A binder for this site on thioredoxin from Ruminiclostridium sufflavum faces mixed chemistry. A helix presents charged side chains next to small nonpolar ones, while the neighbouring loops mix hydroxyl groups with hydrocarbon. A nanobody has to cover the nonpolar parts without leaving buried polar groups unpartnered. All structures and binding effects here are computed, not measured, and may be mistaken.

Target: MPVRITENNFKQEILQSRIPVLVEFFTDGCVTCKKFSPLLAEIEEEFKGRVRVYKINANINEKLVAEYTILSAPSLLFFSSGKEIERKTGIYAKEQIAETLNKILEESK

Starting nanobody: QVQLVESGGGLVQAGGSLRLSCAASRRTLSDYHVAWFRQAPGKEREFVAKIFKSKDIVTYGDSVKGRFTISRDKGKNTVYLQMDSLKPEDTAVYYCAAAKGFFFFDEDEEENYWGQGTQVTVSS

This is the structural model for those sequences.
């Protein structure tokens, strides 16, 4: 299950990560986010050691929501080398997310 | 139940300024996240600016950053959008929205309110 992070460890866990990071912004009332959670856990296991997968609760991390202009949940942000390089909002199949992660891993060689 | 009324729209020449107001009745806006959106003819609604119900946190759409400023006056129960250095591409109907939940387009949130909109026209 992806670990929840906050404003307090965002820099360390995401911006300073030596491997790519996938981050989901979610809210407490988001039904779609709850349905998506098992898919995200499967992605975390598939990419263990190659990609870090985290969740951020938008309800209690307003500075990050503002900084990254998060307008909806779920929002998936893809980070590499301390930068957001891609974003997906709404519903995606596990295979679409994995394809994006594989492209990112290939380009980070 | 919140009723939102926008005002301050109008016709202005490029390079000019306008100040939009979003006033609320019956409820205190400081308990809500408040945002401005705009829609030009034939285009989808675009995010302009948001002020969070937490203090002093604001965010802006890329196309207006540095030119527009959102602010809140608790004493007047009003949120403002100061629009400076206006361009013809800023021409749109501007909508004020208030939400207790974090996002304004989530159909599962029962406390999302929208104003009727105010026209801003920027002539070249």
């Amino acid at each position: 299950m992806p670990v929840r992070i906050t404003e307090n460890n965002f820099k360390q866990e995401i911006l300073q990560s030596r491997i790519p990071v996938l981050v989901e912004f979610f809210t407490d009332g988001c039904v779609t986010c709850k349905k998506f959670s098992p898919l995200l856990a499967e992605i975390e296991e598939e990419f263990k050691g190659r990609v870090r997968v985290y969740k951020i609760n938008a309800n209690i991390n307003e500075k990050l929501v503002a900084e990254y202009t998060i307008l909806s949940a779920p929002s998936l942000l893809f980070f590499s080398s301390g930068k957001e390089i891609e974003r997906k909002t709404g519903i995606y199949a596990k295979e679409q997310i994995a394809e994006t992660l594989n492209k990112i891993l290939e380009e980070s060689k | 139940q919140v009723q939102l009324v926008e005002s301050g729209g109008g016709l202005v020449q490029a390079g000019g300024s306008l100040r939009l107001s979003c006033a609320a009745s019956r409820r205190t806006l400081s308990d809500y996240h408040v945002a401005w959106f705009r829609q030009a003819p034939g285009k989808e609604r675009e995010f302009v600016a948001k002020i969070f119900k937490s203090k002093d946190i604001v965010t802006y759409g890329d196309s207006v950053k540095g030119r527009f400023t959102i602010s809140r006056d608790k004493g007047k129960n009003t949120v403002y959008l100061q629009m400076d250095s206006l361009k013809p591409e800023d021409t749109a109907v501007y909508y004020c929205a208030a939400a207790k939940g974090f996002f304004f387009f989530d159909e599962d949130e029962e406390e999302n309110y929208w104003g009727q909109g105010t026209q801003v026209t920027v002539s070249s």

Numbering is sequential along each chain, not by an antibody scheme. The site comprises target E62, K63, V65 and A66 in the helix, and T27, A58, T69, I70, L71, S72 and A73 in loops. Every mutation is in the nanobody. Each variant is made from and compared with the reference, the best design so far.

## Variant 1

What does F102Y, in CDR3, do?

Result: It is predicted to diminish binding. F102 lies against target A58, N59, E62 and V65, whereas the tyrosine variant cannot be placed reliably. The added hydroxyl may be costly to bury.

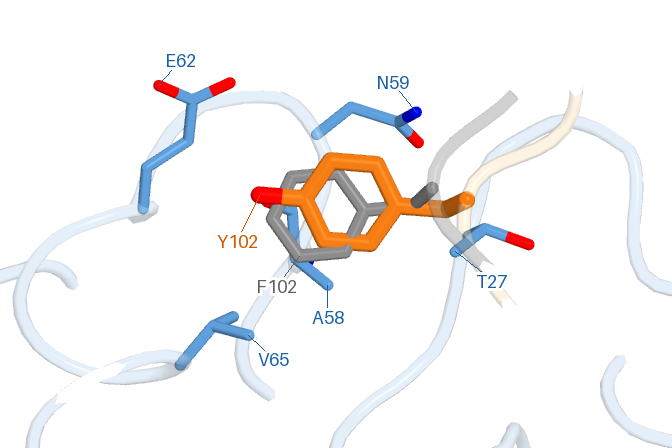
F102Y near target A58, N59, E62 and V65, with the old side chain gray, the new one orange and target residues blue. Throughout, dashed lines are the polar contacts of just the one model drawn; some don't hold up in repeat predictions, and the text doesn't count them.

## Variant 2

How does F103L, also in CDR3, fare?

Result: Predicted binding diminishes. F103 covers the loop patch formed by target T27, I70, L71, S72 and A73. With leucine the binding mode is uncertain, so keeping this position nonpolar is apparently not enough.

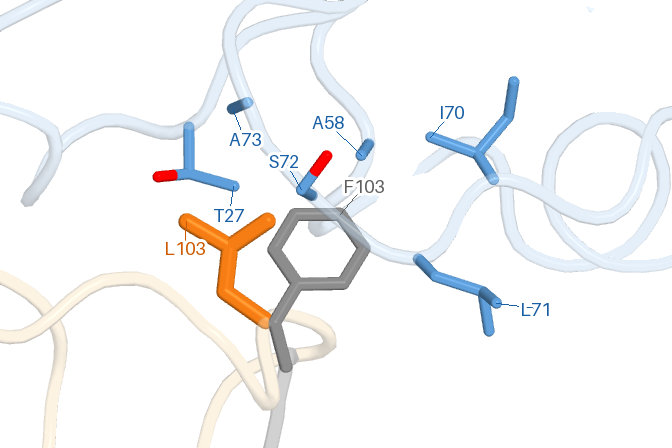
F103L beside target T27 and I70 to A73.

## Variant 3

What follows from H33R in CDR1?

Result: It is predicted to diminish binding sharply. H33 only grazes target E62. Arginine could in principle pair with that carboxylate, but no dependable complex emerges, perhaps because the longer side chain lacks room.

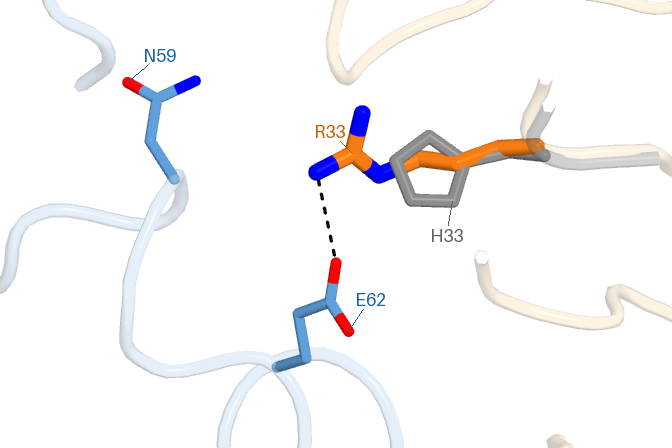
H33R with target N59 and E62.

## Variant 4

What happens with F103S in CDR3?

Result: This is predicted to boost binding. Serine makes no lasting target contact, but the neighbouring F102 leaves target N59 and E62 and picks up T27, I70 and L71. Removing one ring seems to let the other settle on the loop patch. F103S is carried forward.

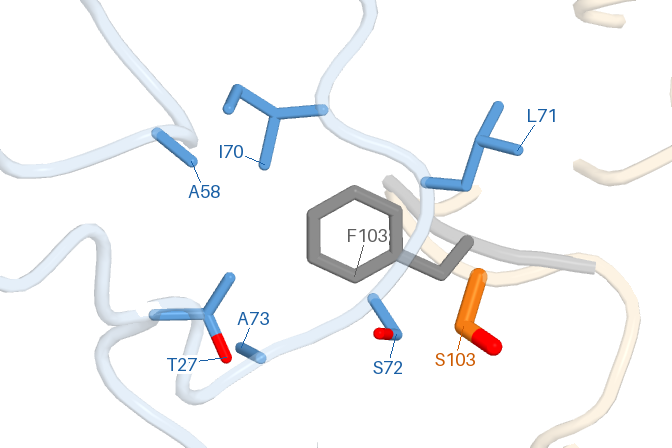
F103S near target T27, A58 and I70 to A73.

## Variant 5

What is the effect of F102W in CDR3?

Result: Predicted binding diminishes greatly. F102 now rests on target T27, A58, V65 and I70 to A73, while tryptophan yields no trustworthy arrangement. As with tyrosine, a larger, more polar ring seems to fit poorly.

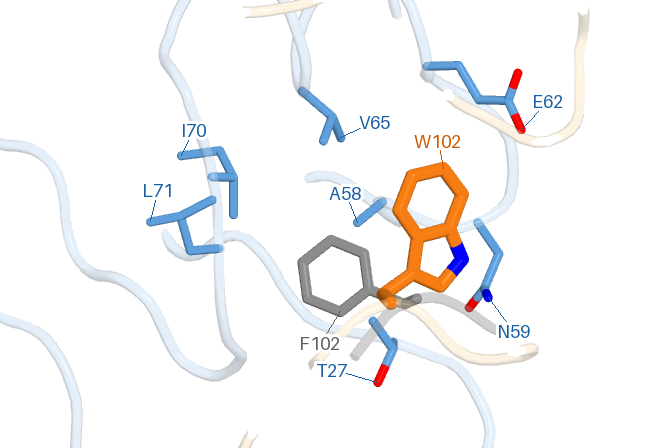
F102W among target T27, A58, V65, I70 and L71.

## Variant 6

How does H33F/S54P/F102L, spanning all three CDRs, compare?

Result: The combination is predicted to diminish binding severely. Proline cannot make S54's hydrogen bond to target E62, and the other mutations alter a light touch on E62 and the packing on the loop patch. The complex is poorly defined, and no single mutation can be blamed.

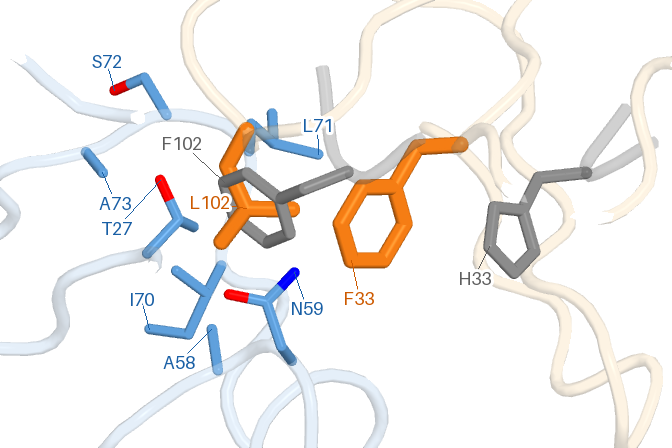
F102L and H33F, with target T27, A58, N59 and I70 to A73.

## Variant 7

What does V58E do in CDR2?

Result: It is predicted to leave binding about the same. Valine and glutamate both just brush target A66, so the charge probably stays in solvent. The reference keeps valine.

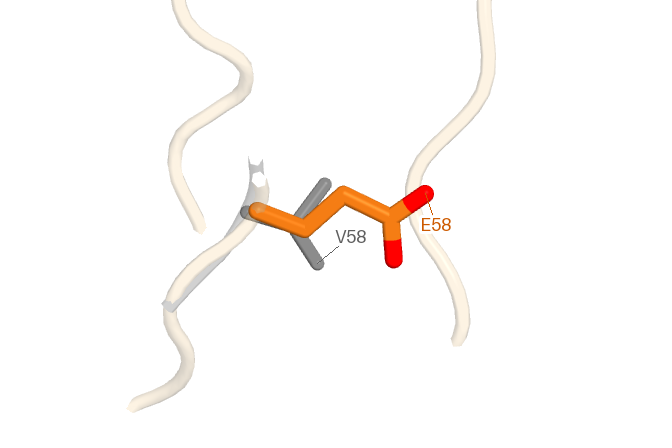
V58E, with no target residue close enough to draw.

## Variant 8

What comes of T59P in CDR2?

Result: The mutation is predicted to diminish binding markedly. T59 nestles against target A66 and hydrogen-bonds to both its backbone and target T69. Proline has no donor for such bonds, which may explain why the model finds no convincing placement.

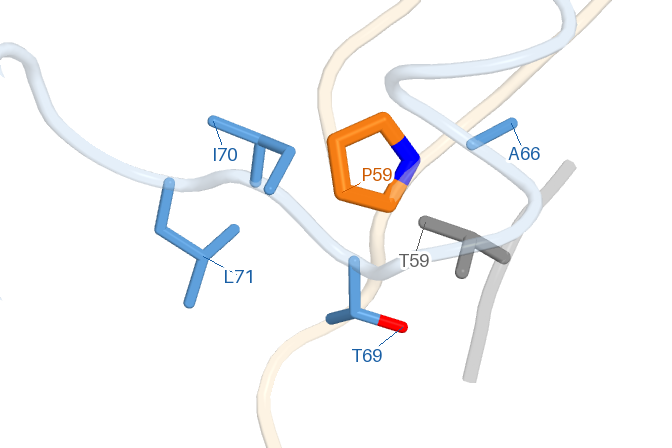
T59P beside target A66, T69, I70 and L71.

## Variant 9

How does T59Y fare at the same position?

Result: Predicted binding diminishes steeply, and the docking is uncertain. Tyrosine has a hydroxyl, but probably holds it too far out to reproduce threonine's bonds to target A66 and T69.

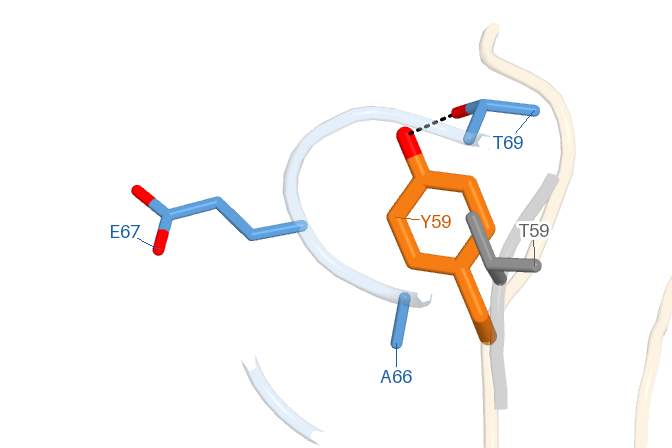
T59Y beside target A66, E67 and T69.

## Variant 10

What is the effect of I57Y in CDR2?

Result: A boost in binding is predicted. Tyrosine lies on target E62 and K63, as isoleucine does, and the nanobody's T59 gains packing against target T69. The ring may cover the hydrocarbon stems of the charged pair more fully. I57Y joins F103S in the reference.

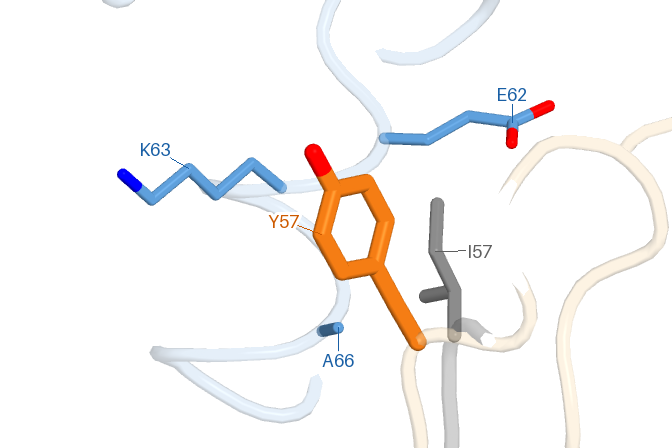
I57Y with target E62, K63 and A66.

## Variant 11

What happens with N112G in CDR3?

Result: Predicted binding is essentially unchanged. Neither asparagine nor glycine touches the target consistently, and the mutation is not kept.

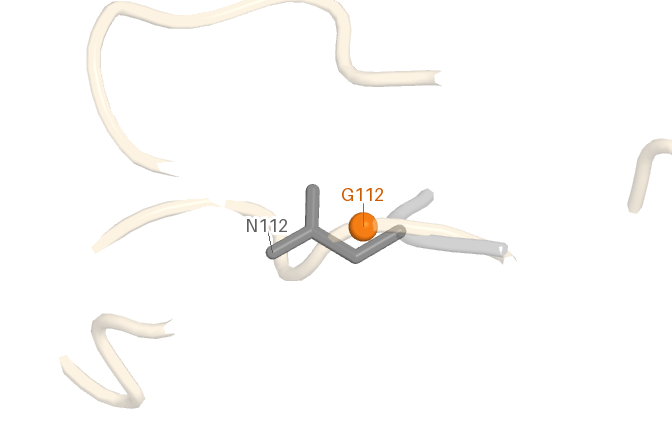
N112G, with no target residue within drawing range.

## Variant 12

How does F52L/K53H/T59Y, all in CDR2, compare?

Result: It is predicted to diminish binding greatly, with no clear binding mode. In the reference, F52 covers target E62, V65 and A66, K53 skims E62, and T59 bonds to A66 and T69. T59Y is damaging alone in variant 9, so the other two cannot be judged.

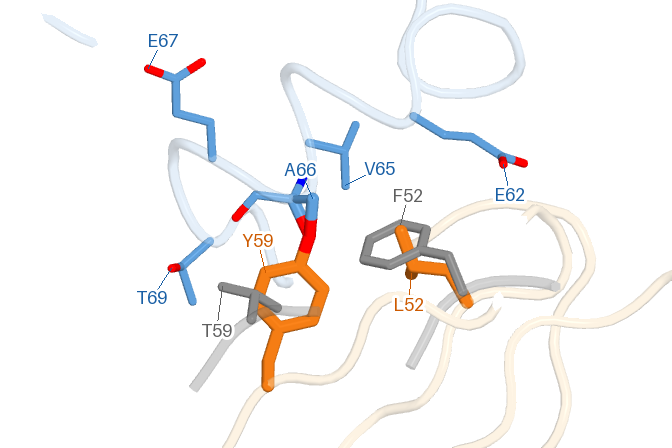
T59Y and F52L, with target E62, V65, A66, E67 and T69.

## Variant 13

What does H33F/K53G/Y57K do across CDR1 and CDR2?

Result: Together these are predicted to diminish binding sharply, and the placement is unreliable. H33 and K53 sit at the fringe of target E62, while Y57 rests on E62 and K63. Lysine might be repelled by target K63, but the three effects cannot be separated.

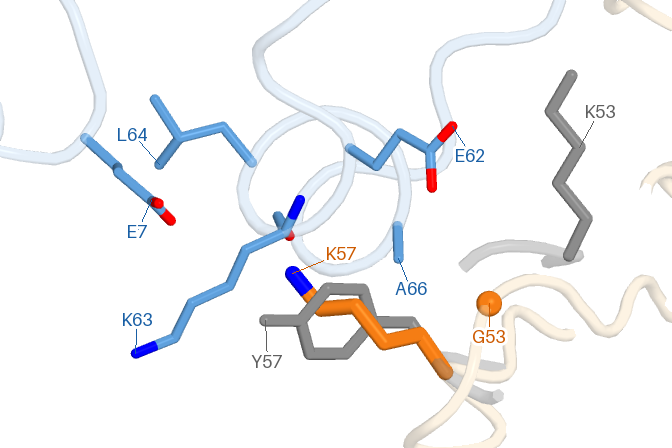
Y57K and K53G laid onto the earlier design's pose, near target E62, K63 and A66.

## Variant 14

What follows from V58A in CDR2?

Result: Predicted binding diminishes. Alanine grazes target A66 just as valine does, so the contacts do not explain the loss. The reference stands.

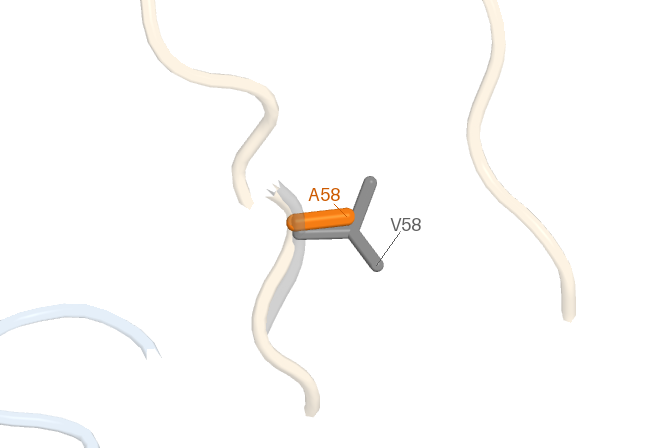
V58A, with no target residue near enough to show.

## Variant 15

How does S54R/Y57F/T59Y, in CDR2, fare?

Result: The set is predicted to diminish binding heavily, giving no credible complex. It replaces the serine bonded to target E62, strips the hydroxyl from the ring on E62 and K63, and removes the threonine bonded to A66 and T69. T59Y could account for the loss by itself.

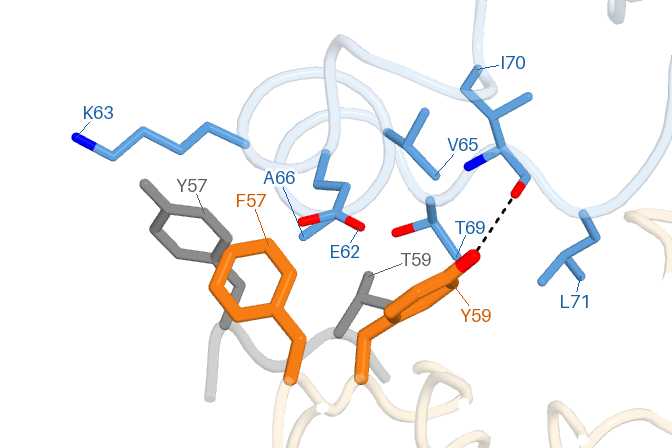
T59Y and Y57F, with target E62, K63, A66 and T69.

## Variant 16

What is the effect of Y57L/V58T/F102L, in CDR2 and CDR3?

Result: The combination is predicted to boost binding. L57 stays on target E62 and K63, and T58 still only brushes target A66. L102 retains target T27, I70, L71 and S72, trading target A58 for A73, while the nanobody's S54 loses its hydrogen bond to E62. Leucine may fit the loop patch snugly, but none of the mutations is tested alone. All three are carried forward.

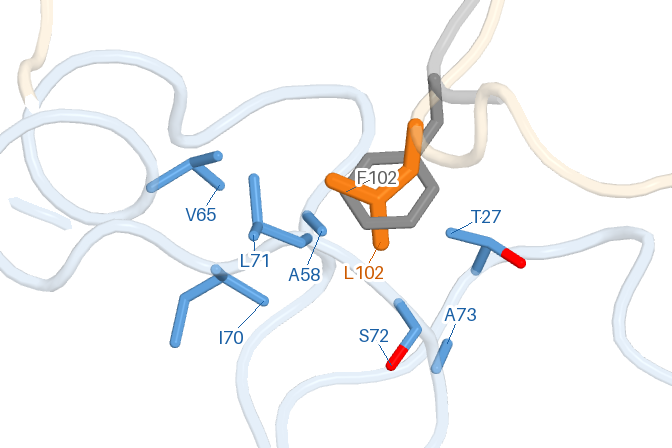
F102L among target T27, A58, V65 and I70 to A73.

## The resulting design

Variant 16 is the best overall, carrying I57L/V58T/F102L/F103S relative to the start. It is predicted to bind far better than the starting nanobody, with a confidently modelled interface.

Final nanobody: QVQLVESGGGLVQAGGSLRLSCAASRRTLSDYHVAWFRQAPGKEREFVAKIFKSKDLTTYGDSVKGRFTISRDKGKNTVYLQMDSLKPEDTAVYYCAAAKGLSFFDEDEEENYWGQGTQVTVSS

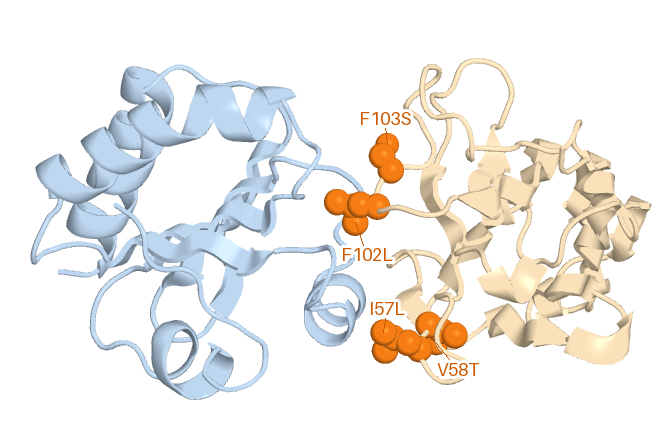
The final complex, with the target pale blue, the nanobody pale orange and side chains that differ from the start as orange spheres.

## What this target wants

The predictions favor a single, moderately sized nonpolar side chain on the target's T27 and I70 to A73 patch: leucine or phenylalanine at nanobody position 102, with a small serine at 103. They disfavor tyrosine or tryptophan at 102, and leucine at 103.

Along the helix, they favor keeping T59, whose short side chain suits hydrogen bonding to the target's A66 backbone and T69. Proline and tyrosine are both poor substitutes. Position 57 suits an uncharged side chain, such as leucine or tyrosine, lying across target E62 and K63. The nanobody's F52 covers target E62, V65 and A66, and framework F47 covers T69 and L71, although neither is varied alone.

The S54 hydrogen bond to target E62 appears dispensable, and position 112 tolerates glycine. The predictions advise against alanine at nanobody position 58 and against arginine at 33, despite the acidic target residue nearby.